Tuning a nanobody against a cyanobacterial ferredoxin-domain protein

The target is a cyanobacterial protein with a (2Fe-2S) ferredoxin domain. The site combines strands, loops and a helical stretch near the end of the chain, and offers both charged and hydrophobic side chains. The binder is a nanobody of 124 residues.

Target sequence: MADFSTSPSLDRVTSPNEPRPQVFVCQHRSCANNGSAETLQAFQRENLEAFDVLGCGCLGQCSSGPTVRVTSDETWYCRVKAADVPHIVDRHLKGGEPVEEKLNSRIHRMVWGMGNG

Starting nanobody: QVQLQESGGGLVQTGGSLRLSCKASGRGYSIITMAWSRQAPGKQREFVASIGINIPLIYYSGSVKGRFTVSRDNAKETVYLQMNDLKPEDSAVYYCAAVAFPEGYPEIEPEDYWGRGTQVTVSS

Backbone model:
């Protein structure tokens, strides 16, 4: 039973210019064709207090859509369906551990950036 | 724009070690991942290792796992490749790469950046 704000949240109230981390869910046409509206709604239903959940335009990764970007640590996910969202929220957004099997490997492993593509 | 400068290449005997460095520079960019690749003459460039800058994600190709270690020093904006138990088939030009995006543009596509490479030659 992990409480989202059980530890040192006292000093955060006094930091007025610190931006909240964001979860961007791509809503561009290719991602939308793969269910990104449902993915966005699934993140919104989690009622995350520490993150702003936003739809966004093309992030350049739509062939691997739905694309999700988490700005707190710059984690990029691909093929995120609505059913994946509770796991991402619990493991990563609350638990601090990125969900490796959903990571965009071009960005996080640079497999395609090595000229193999 | 991100610029990458590799150093530490050279000639070494089989079984020896080398440490490569890659220093990143460029104002106004955030780097997500840095990586090493290599290319031997007549062969396709292949992935060697990668390391996340803010996320503890490290990956190795099967051919180097157990012999090579990638690490980072964020204060120096530098990534290292420690290469141990070197073999002649490790001879190649080693390239540093990075995935980065301009700061202040939260909805912008990350781009790939590449260094010029450093030669590693492993003699029998």
């Amino acid at each position: 039973m992990a409480d989202f704000s059980t530890s040192p949240s006292l000093d955060r109230v006094t930091s007025p210019n610190e931006p909240r981390p964001q979860v961007f869910v791509c809503q561009h046409r290719s991602c939308a064709n793969n269910g990104s509206a449902e993915t966005l709604q699934a993140f919104q239903r989690e009622n995350l207090e520490a993150f702003d959940v936003l739809g966004c335009g093309c992030l350049g990764q739509c062939s691997s859509g739905p694309t999700v970007r988490v700005t707190s640590d710059e984690t990029w996910y691909c093929r995120v369906k609505a059913a994946d969202v509770p796991h991402i929220v619990d493991r990563h957004l609350k638990g601090g551990e990125p969900v490796e099997e959903k990571l965009n490997s071009r960005i996080h492993r640079m497999v395609w950036g090595m000229g193999n593509g | 724009q991100v610029q990458l400068q590799e150093s530490g290449g050279g000639l070494v005997q089989t079984g020896g070690s080398l440490r490569l460095s890659c220093k990143a520079s460029g104002r106004g960019y955030s780097i997500i991942t840095m990586a090493w690749s290599r290319q031997a003459p007549g062969k396709q460039r292949e992935f060697v290792a990668s390391i996340g800058i803010n996320i503890p994600l490290i990956y190795y190709s099967g051919s180097v796992k157990g012999r090579f270690t990638v690490s980072r020093d964020n204060a120096k904006e530098t990534v290292y490749l420690q290469m141990n138990d070197l073999k002649p088939e490790d001879s190649a030009v080693y390239y540093c790469a990075a995935v980065a995006f301009p700061e202040g543009y939260p909805e912008i596509e990350p781009e790939d950046y590449w260094g010029r490479g450093t030669q590693v030659t492993v003699s029998s």

All structures and binding effects here are computed, not measured, and may be mistaken. Numbering runs sequentially along each chain, without an antibody scheme. Each variant applies a few swaps to the running best, initially the starting nanobody, and is compared with it. Swapped residues always belong to the binder.

The first variant is I55L+E107S. Ile55 in CDR2 rests against target Asp73, Thr75 and Pro98, while Glu107 in CDR3 only grazes target Cys56 through Leu59. Predicted binding is essentially unchanged, and the starting design stays. The pose shifts, but Leu55 keeps the same partners, as suits a side chain of equal size, and Ser107 brushes target Leu59.

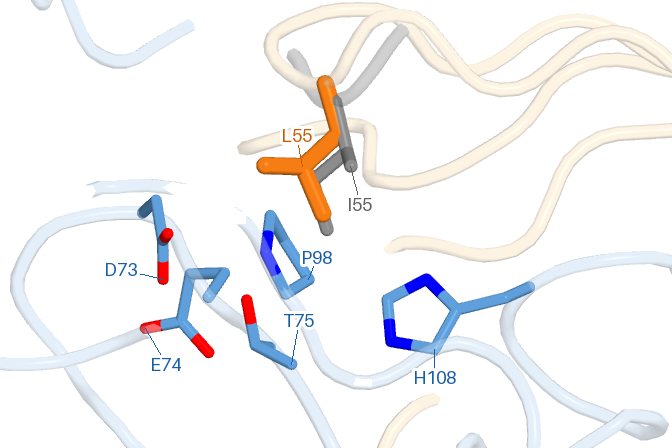
I55L near target Asp73, Thr75 and Pro98, with the old side chain gray, the new one orange and target residues blue. In every panel, a dashed line is a polar contact in that particular model; a bond that most other predictions lack is treated as absent in the text.

S50E+Y59E changes two CDR2 residues that both lie against target Arg109. Predicted binding is much weaker, and the variant has no reliable placement. Glutamates beside an arginine look attractive, but target Glu100 is also nearby and may repel them, and the tyrosine's broad ring is lost.

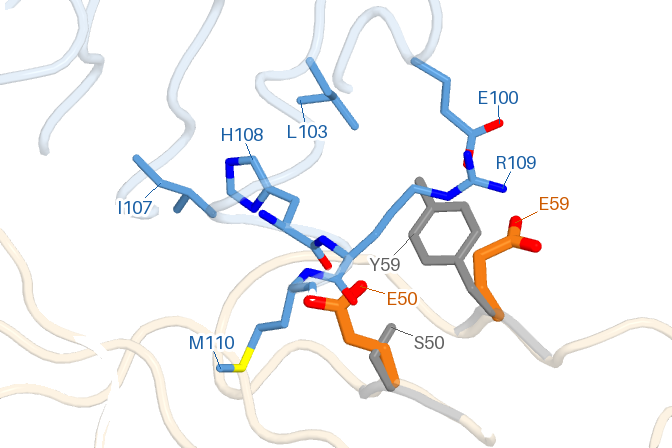
S50E and Y59E, overlaid on the earlier pose, near target Glu100 and Arg109.

In S50W+A98F+P110I, Ser50 touches target Arg109, Ala98 in CDR3 skims target Met110, and Pro110, also in CDR3, sits against target Trp76 and Ile107. The predicted effect is strongly negative. No dependable pose emerges; two large rings in place of small side chains may overcrowd the interface, and Ile110 cannot be judged separately.

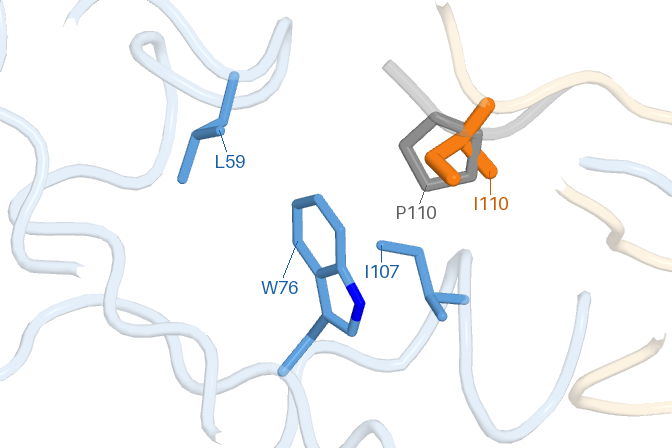
P110I, overlaid on the earlier pose, near target Trp76 and Ile107.

M34V+P110R alters Met34 in CDR1, which has no steady target contact, and Pro110, the neighbour of target Trp76 and Ile107. Predicted binding is reduced. Val34 makes no steady contact either. Arg110 keeps target Ile107 and hydrogen-bonds to the backbone of target Arg106, but it leaves Trp76 and brings two positive charges together, which probably outweighs the new bond.

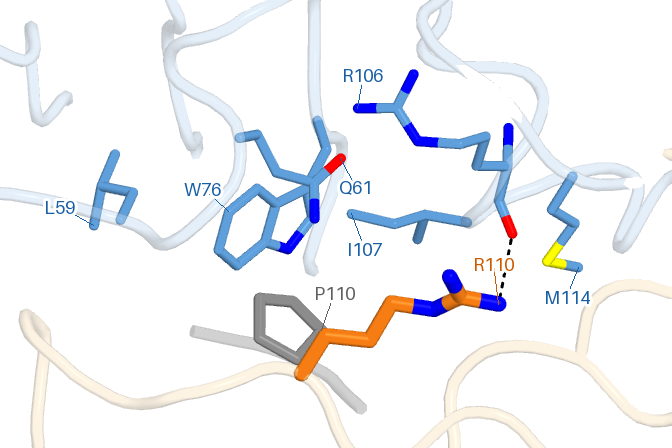
P110R among target Trp76, Arg106 and Ile107.

A98E+D112S replaces Ala98, at the fringe of target Met110, and Asp112 in CDR3, which touches that methionine and forms a salt bridge with target Arg106. The pair is predicted to diminish binding sharply, leaving the pose uncertain. Serine cannot supply the salt bridge, and Glu98 may put a charge in hydrophobic surroundings.

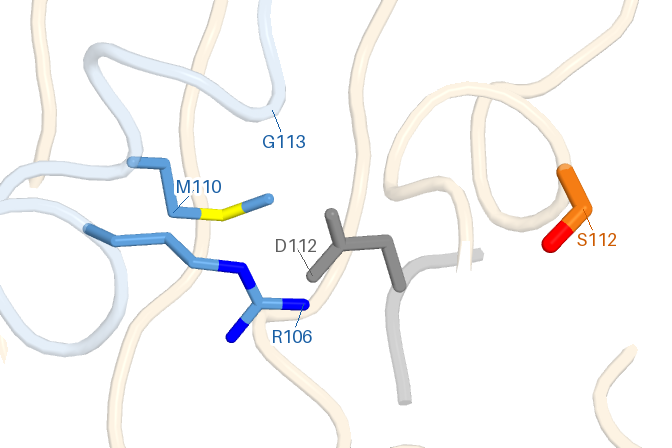
D112S, overlaid on the earlier pose, near target Arg106 and Met110.

I55L+L57F pairs two CDR2 positions: Ile55 meets target Asp73, Thr75 and Pro98, and Leu57 meets target Glu100 and Leu103. Predicted binding is improved, and this becomes the running best. In a shifted pose, Leu55 gives up Pro98, while Phe57 covers Pro98, Glu100 and Leu103 together. A flat ring suits such a largely hydrophobic patch and is the likelier contributor, though no variant isolates it.

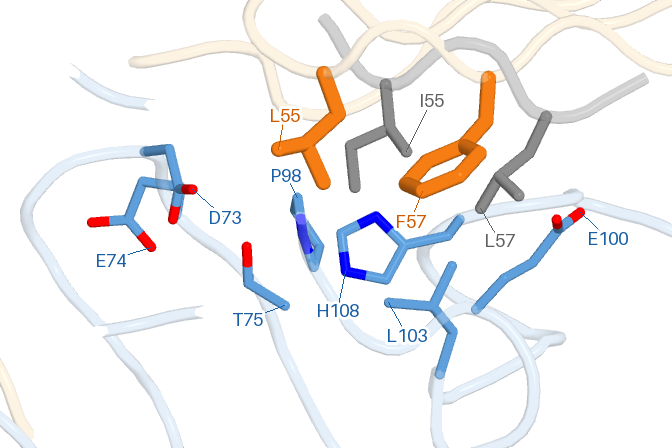
I55L and L57F beside target Asp73, Thr75, Pro98, Glu100 and Leu103.

Next comes T33F+E107I. Thr33 in CDR1 hydrogen-bonds to the backbone of target Ile107 and touches target His108 and Met110. Binder Glu107 now contacts target Cys56 and bonds to the backbone of Gly57. Predicted binding is far weaker, with no trustworthy pose. Neither new side chain can form those bonds, and phenylalanine is probably too bulky so near the target's backbone.

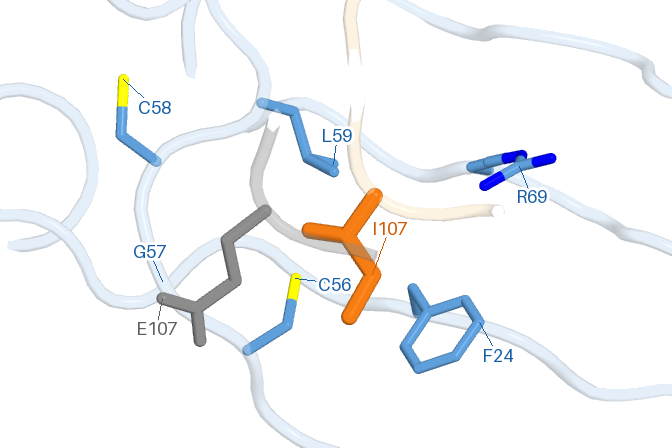
E107I near target Cys56, Gly57 and Leu59.

G52S+F57W involves Gly52 in CDR2, which lacks a steady contact, and Phe57, lying over target Pro98, Glu100 and Leu103. The predicted effect is about neutral, so neither swap is kept. The pose moves, Ser52 brushes target His108, and Trp57 retains all three partners. The patch seems to accept a larger ring without rewarding it.

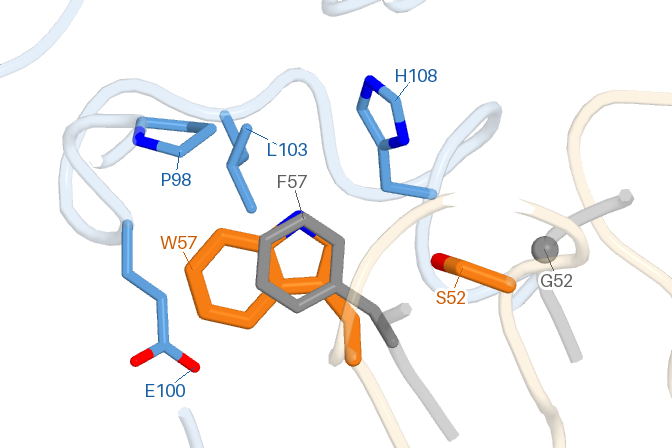
G52S and F57W near target Pro98, Glu100, Leu103 and His108.

I32K+F57V+V99H spans all three CDRs. Ile32 leans on target Trp76 and Ile107, Phe57 on target Pro98, Glu100 and Leu103, and Val99 on target Ile107 and Met110. Predicted binding is greatly reduced, and no convincing complex forms. Two hydrophobic side chains turn polar and the ring gives way to a small valine, so any of the three could be responsible.

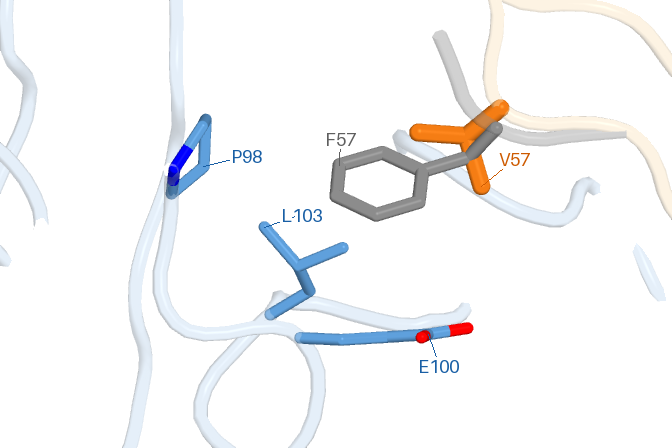
F57V, overlaid on the earlier pose, near target Pro98, Glu100 and Leu103.

Within CDR3, Y105N+P110S changes Tyr105, which skims target Arg69, and Pro110, which rests on target Trp76. Predicted binding is weaker. The pose shifts and Asn105 still skims Arg69, but Ser110 loses Trp76 and only grazes target Gln61 and Ile107. A small polar side chain is probably a poor partner for the tryptophan ring.

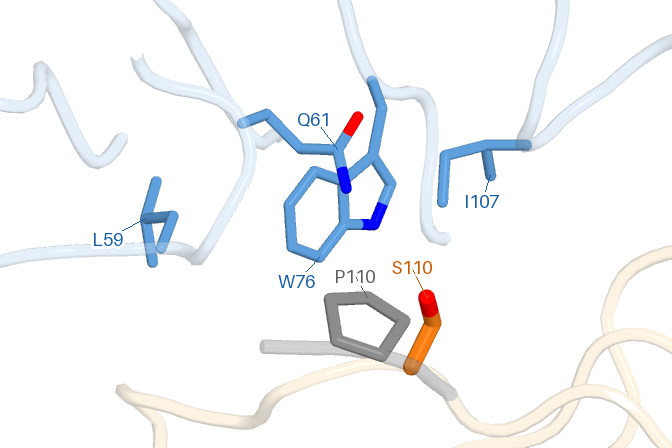
P110S near target Gln61, Trp76 and Ile107.

A97L+P110K replaces two more CDR3 residues, Ala97 against target Met110 and Pro110 against target Trp76. The predicted effect is heavily negative. In the altered pose, Leu97 hardly reaches Met110 despite its size, and Lys110 leaves Trp76 for glancing contact with target Gln61 and Arg106. Binder Pro106 and Glu107 also lose their hydrogen bonds to the target. As with arginine, positive charge at position 110 seems ill suited beside Arg106.

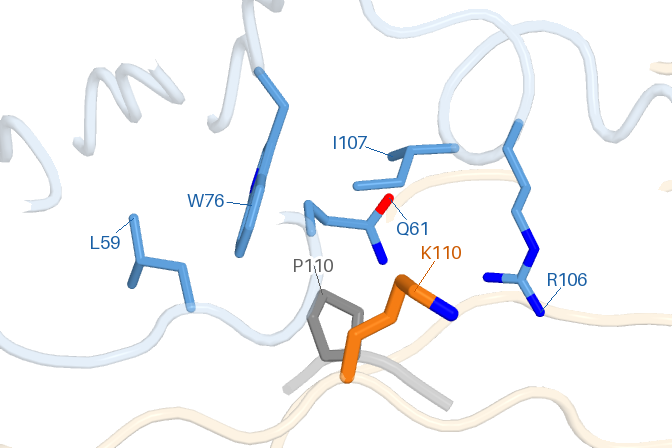
P110K near target Gln61, Trp76 and Arg106.

In Y59Q+P110A, Tyr59 hydrogen-bonds to target Glu100 and lies along target Arg109, while Pro110 touches target Trp76. Predicted binding falls a long way. Ala110 keeps Trp76, but Gln59 loses the Glu100 bond and only brushes Arg109. Binder Ser50 also loses its bond to the Arg109 backbone, and binder Pro106 its bond to target Arg69. The contacts point toward the missing tyrosine, although losing proline's rigidity may matter too.

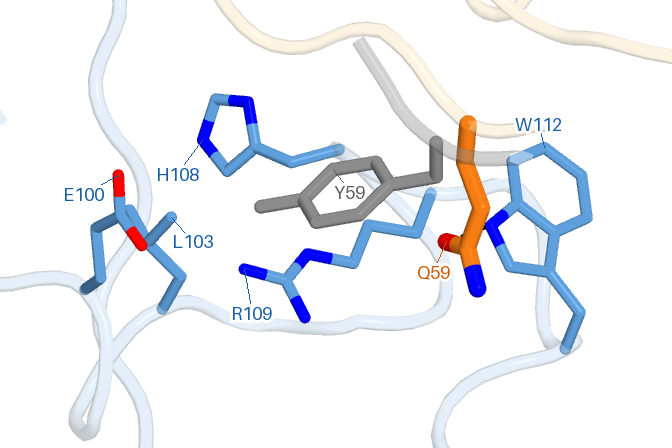
Y59Q near target Glu100 and Arg109.

A97E+V99P+F101P rewrites part of CDR3, where Ala97 touches target Met110, Val99 touches target Ile107 and Met110, and Phe101 touches target Glu74. These swaps are predicted to diminish binding severely. With no settled pose, one can only infer that a charge beside the methionine is costly, or that two prolines distort the loop.

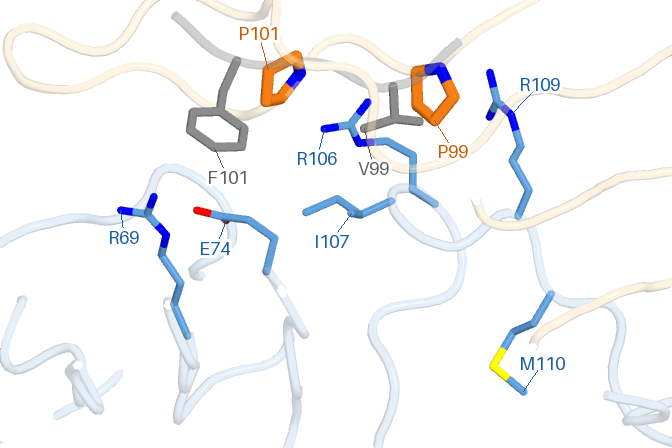
V99P and F101P near target Glu74, Ile107 and Met110.

F57N+V99F moves an aromatic ring from one loop to another. Phe57 covers target Pro98, Glu100 and Leu103, and Val99 fits against target Ile107 and Met110. Predicted binding is much weaker, and the binder cannot be placed with confidence. Asparagine likely covers the first patch poorly, while phenylalanine may not fit the valine's space.

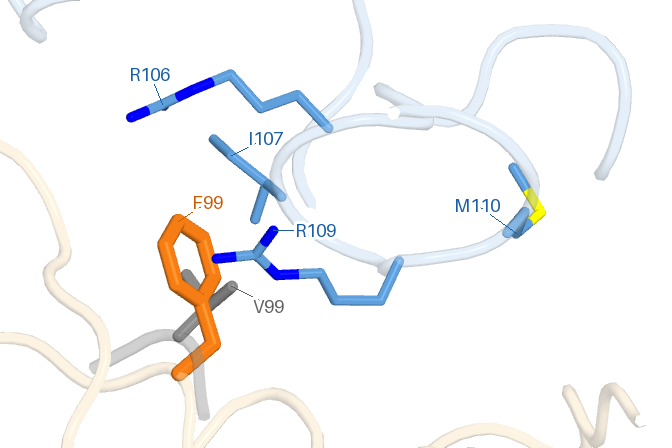
V99F near target Ile107 and Met110.

S30K+P102R+P110L changes Ser30 in CDR1 and Pro102 in CDR3, neither in steady contact, along with Pro110 on target Trp76. The combination is predicted to boost binding and becomes the running best. Lys30 reaches the oppositely charged target Glu74, Arg102 has no steady partner, and Leu110 touches target Gln61, Trp76 and Ile107. As the pose shifts, binder Ile108 gains target Arg69 and Trp76, while binder Pro106 and Glu107 lose their hydrogen bonds. Leucine plausibly fills this hydrophobic spot more fully than proline, but the gain belongs to the trio.

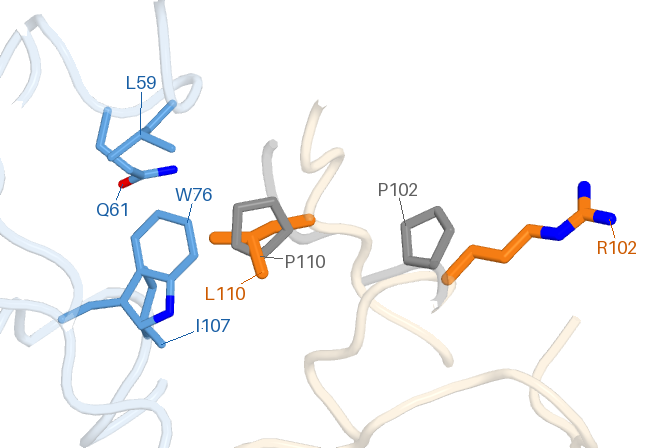
P110L and P102R, with target Gln61, Trp76 and Ile107.

T33S+L55I makes two conservative swaps. Thr33 bonds to the backbone of target Ile107 and touches target His108 and Met110, and Leu55 meets target Asp73 and Thr75. The predicted effect is positive, and both carry forward into a new running best. Ser33 keeps the bond and Met110 but releases His108. The restored Ile55 contacts target Asp73, Pro98, Leu103 and His108, and binder Asn54 and Pro56 gain target Asp73 and Pro98, respectively. Binder Val99 loses target Ile107. Removing threonine's methyl group may let CDR2 settle closer.

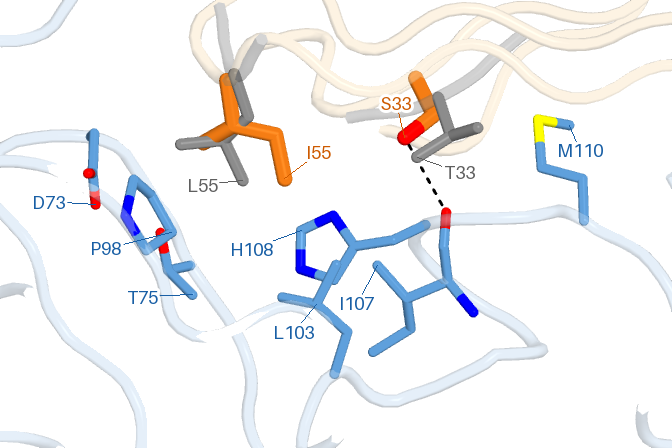
T33S and L55I among target Asp73, Pro98, Leu103, Ile107, His108 and Met110.

In N54A+F57L+R102A, Asn54 touches target Thr6 and Asp73, Phe57 covers target Pro98, Glu100 and Leu103, and Arg102 has no steady partner. Predicted binding is markedly reduced. Ala54 makes a backbone hydrogen bond to target Ser7 and Ala102 stays free, but Leu57 only skims Glu100 and Leu103. Binder Ile55, Pro56 and Tyr59 each lose a contact, suggesting that CDR2 loosens without the ring or the asparagine.

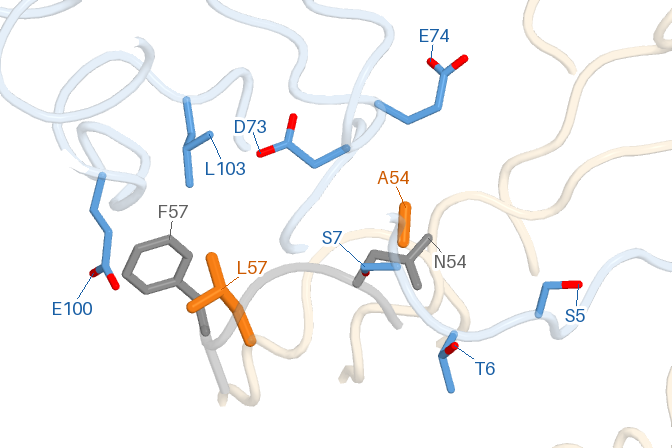
N54A and F57L near target Thr6, Ser7, Asp73, Glu100 and Leu103.

S33Y+I55V alters Ser33, bonded to the backbone of target Ile107 and touching Met110, and Ile55, set among target Asp73, Pro98, Leu103 and His108. The predicted effect is strongly negative, with no credible pose. Tyrosine, like phenylalanine before it, is probably too large for position 33, and valine offers less surface at 55.

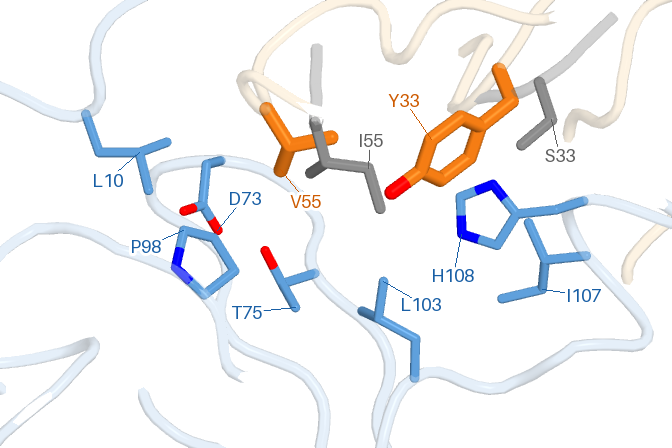
S33Y and I55V near target Asp73, Pro98, Leu103, Ile107 and His108.

The overall best design is the starting nanobody with S30K+T33S+L57F+P102R+P110L, position 55 having returned to isoleucine. Its predicted binding is far stronger than at the start, and its interface is modelled with confidence.

Final nanobody: QVQLQESGGGLVQTGGSLRLSCKASGRGYKIISMAWSRQAPGKQREFVASIGINIPFIYYSGSVKGRFTVSRDNAKETVYLQMNDLKPEDSAVYYCAAVAFREGYPEIELEDYWGRGTQVTVSS

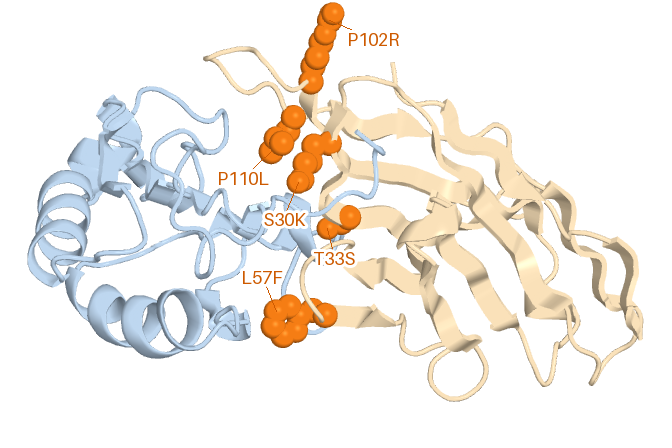
The final complex, with the target pale blue, the binder pale orange and side chains that differ from the start as orange spheres.

Because every variant combines swaps, what this target wants is partly inferred. The predictions favor hydrophobic cover of target Trp76 and Ile107 by binder Ile32 and Leu110, with Ile108 also on Trp76, and compact side chains around target Met110, such as binder Ala35 and Val99. Binder position 33 suits a small hydroxyl side chain that bonds to the target's backbone. In CDR2, they favor isoleucine at 55, an aromatic ring at 57 over target Pro98, Glu100 and Leu103, and Ser50 and Tyr59 engaging target Arg109, with the tyrosine also bonding to Glu100. Binder Lys30 and Phe101 meet target Glu74. Several framework and CDR residues gather around target Phe4 in the final model, though the variants say little about that contact.

The predictions disfavor variants with bulky rings at binder positions 33, 50, 98 or 99, glutamates at 50, 59, 97 or 98, small or polar replacements for the ring at 57, loss of Tyr59 or Asp112, and positive charge at 110 beside target Arg106.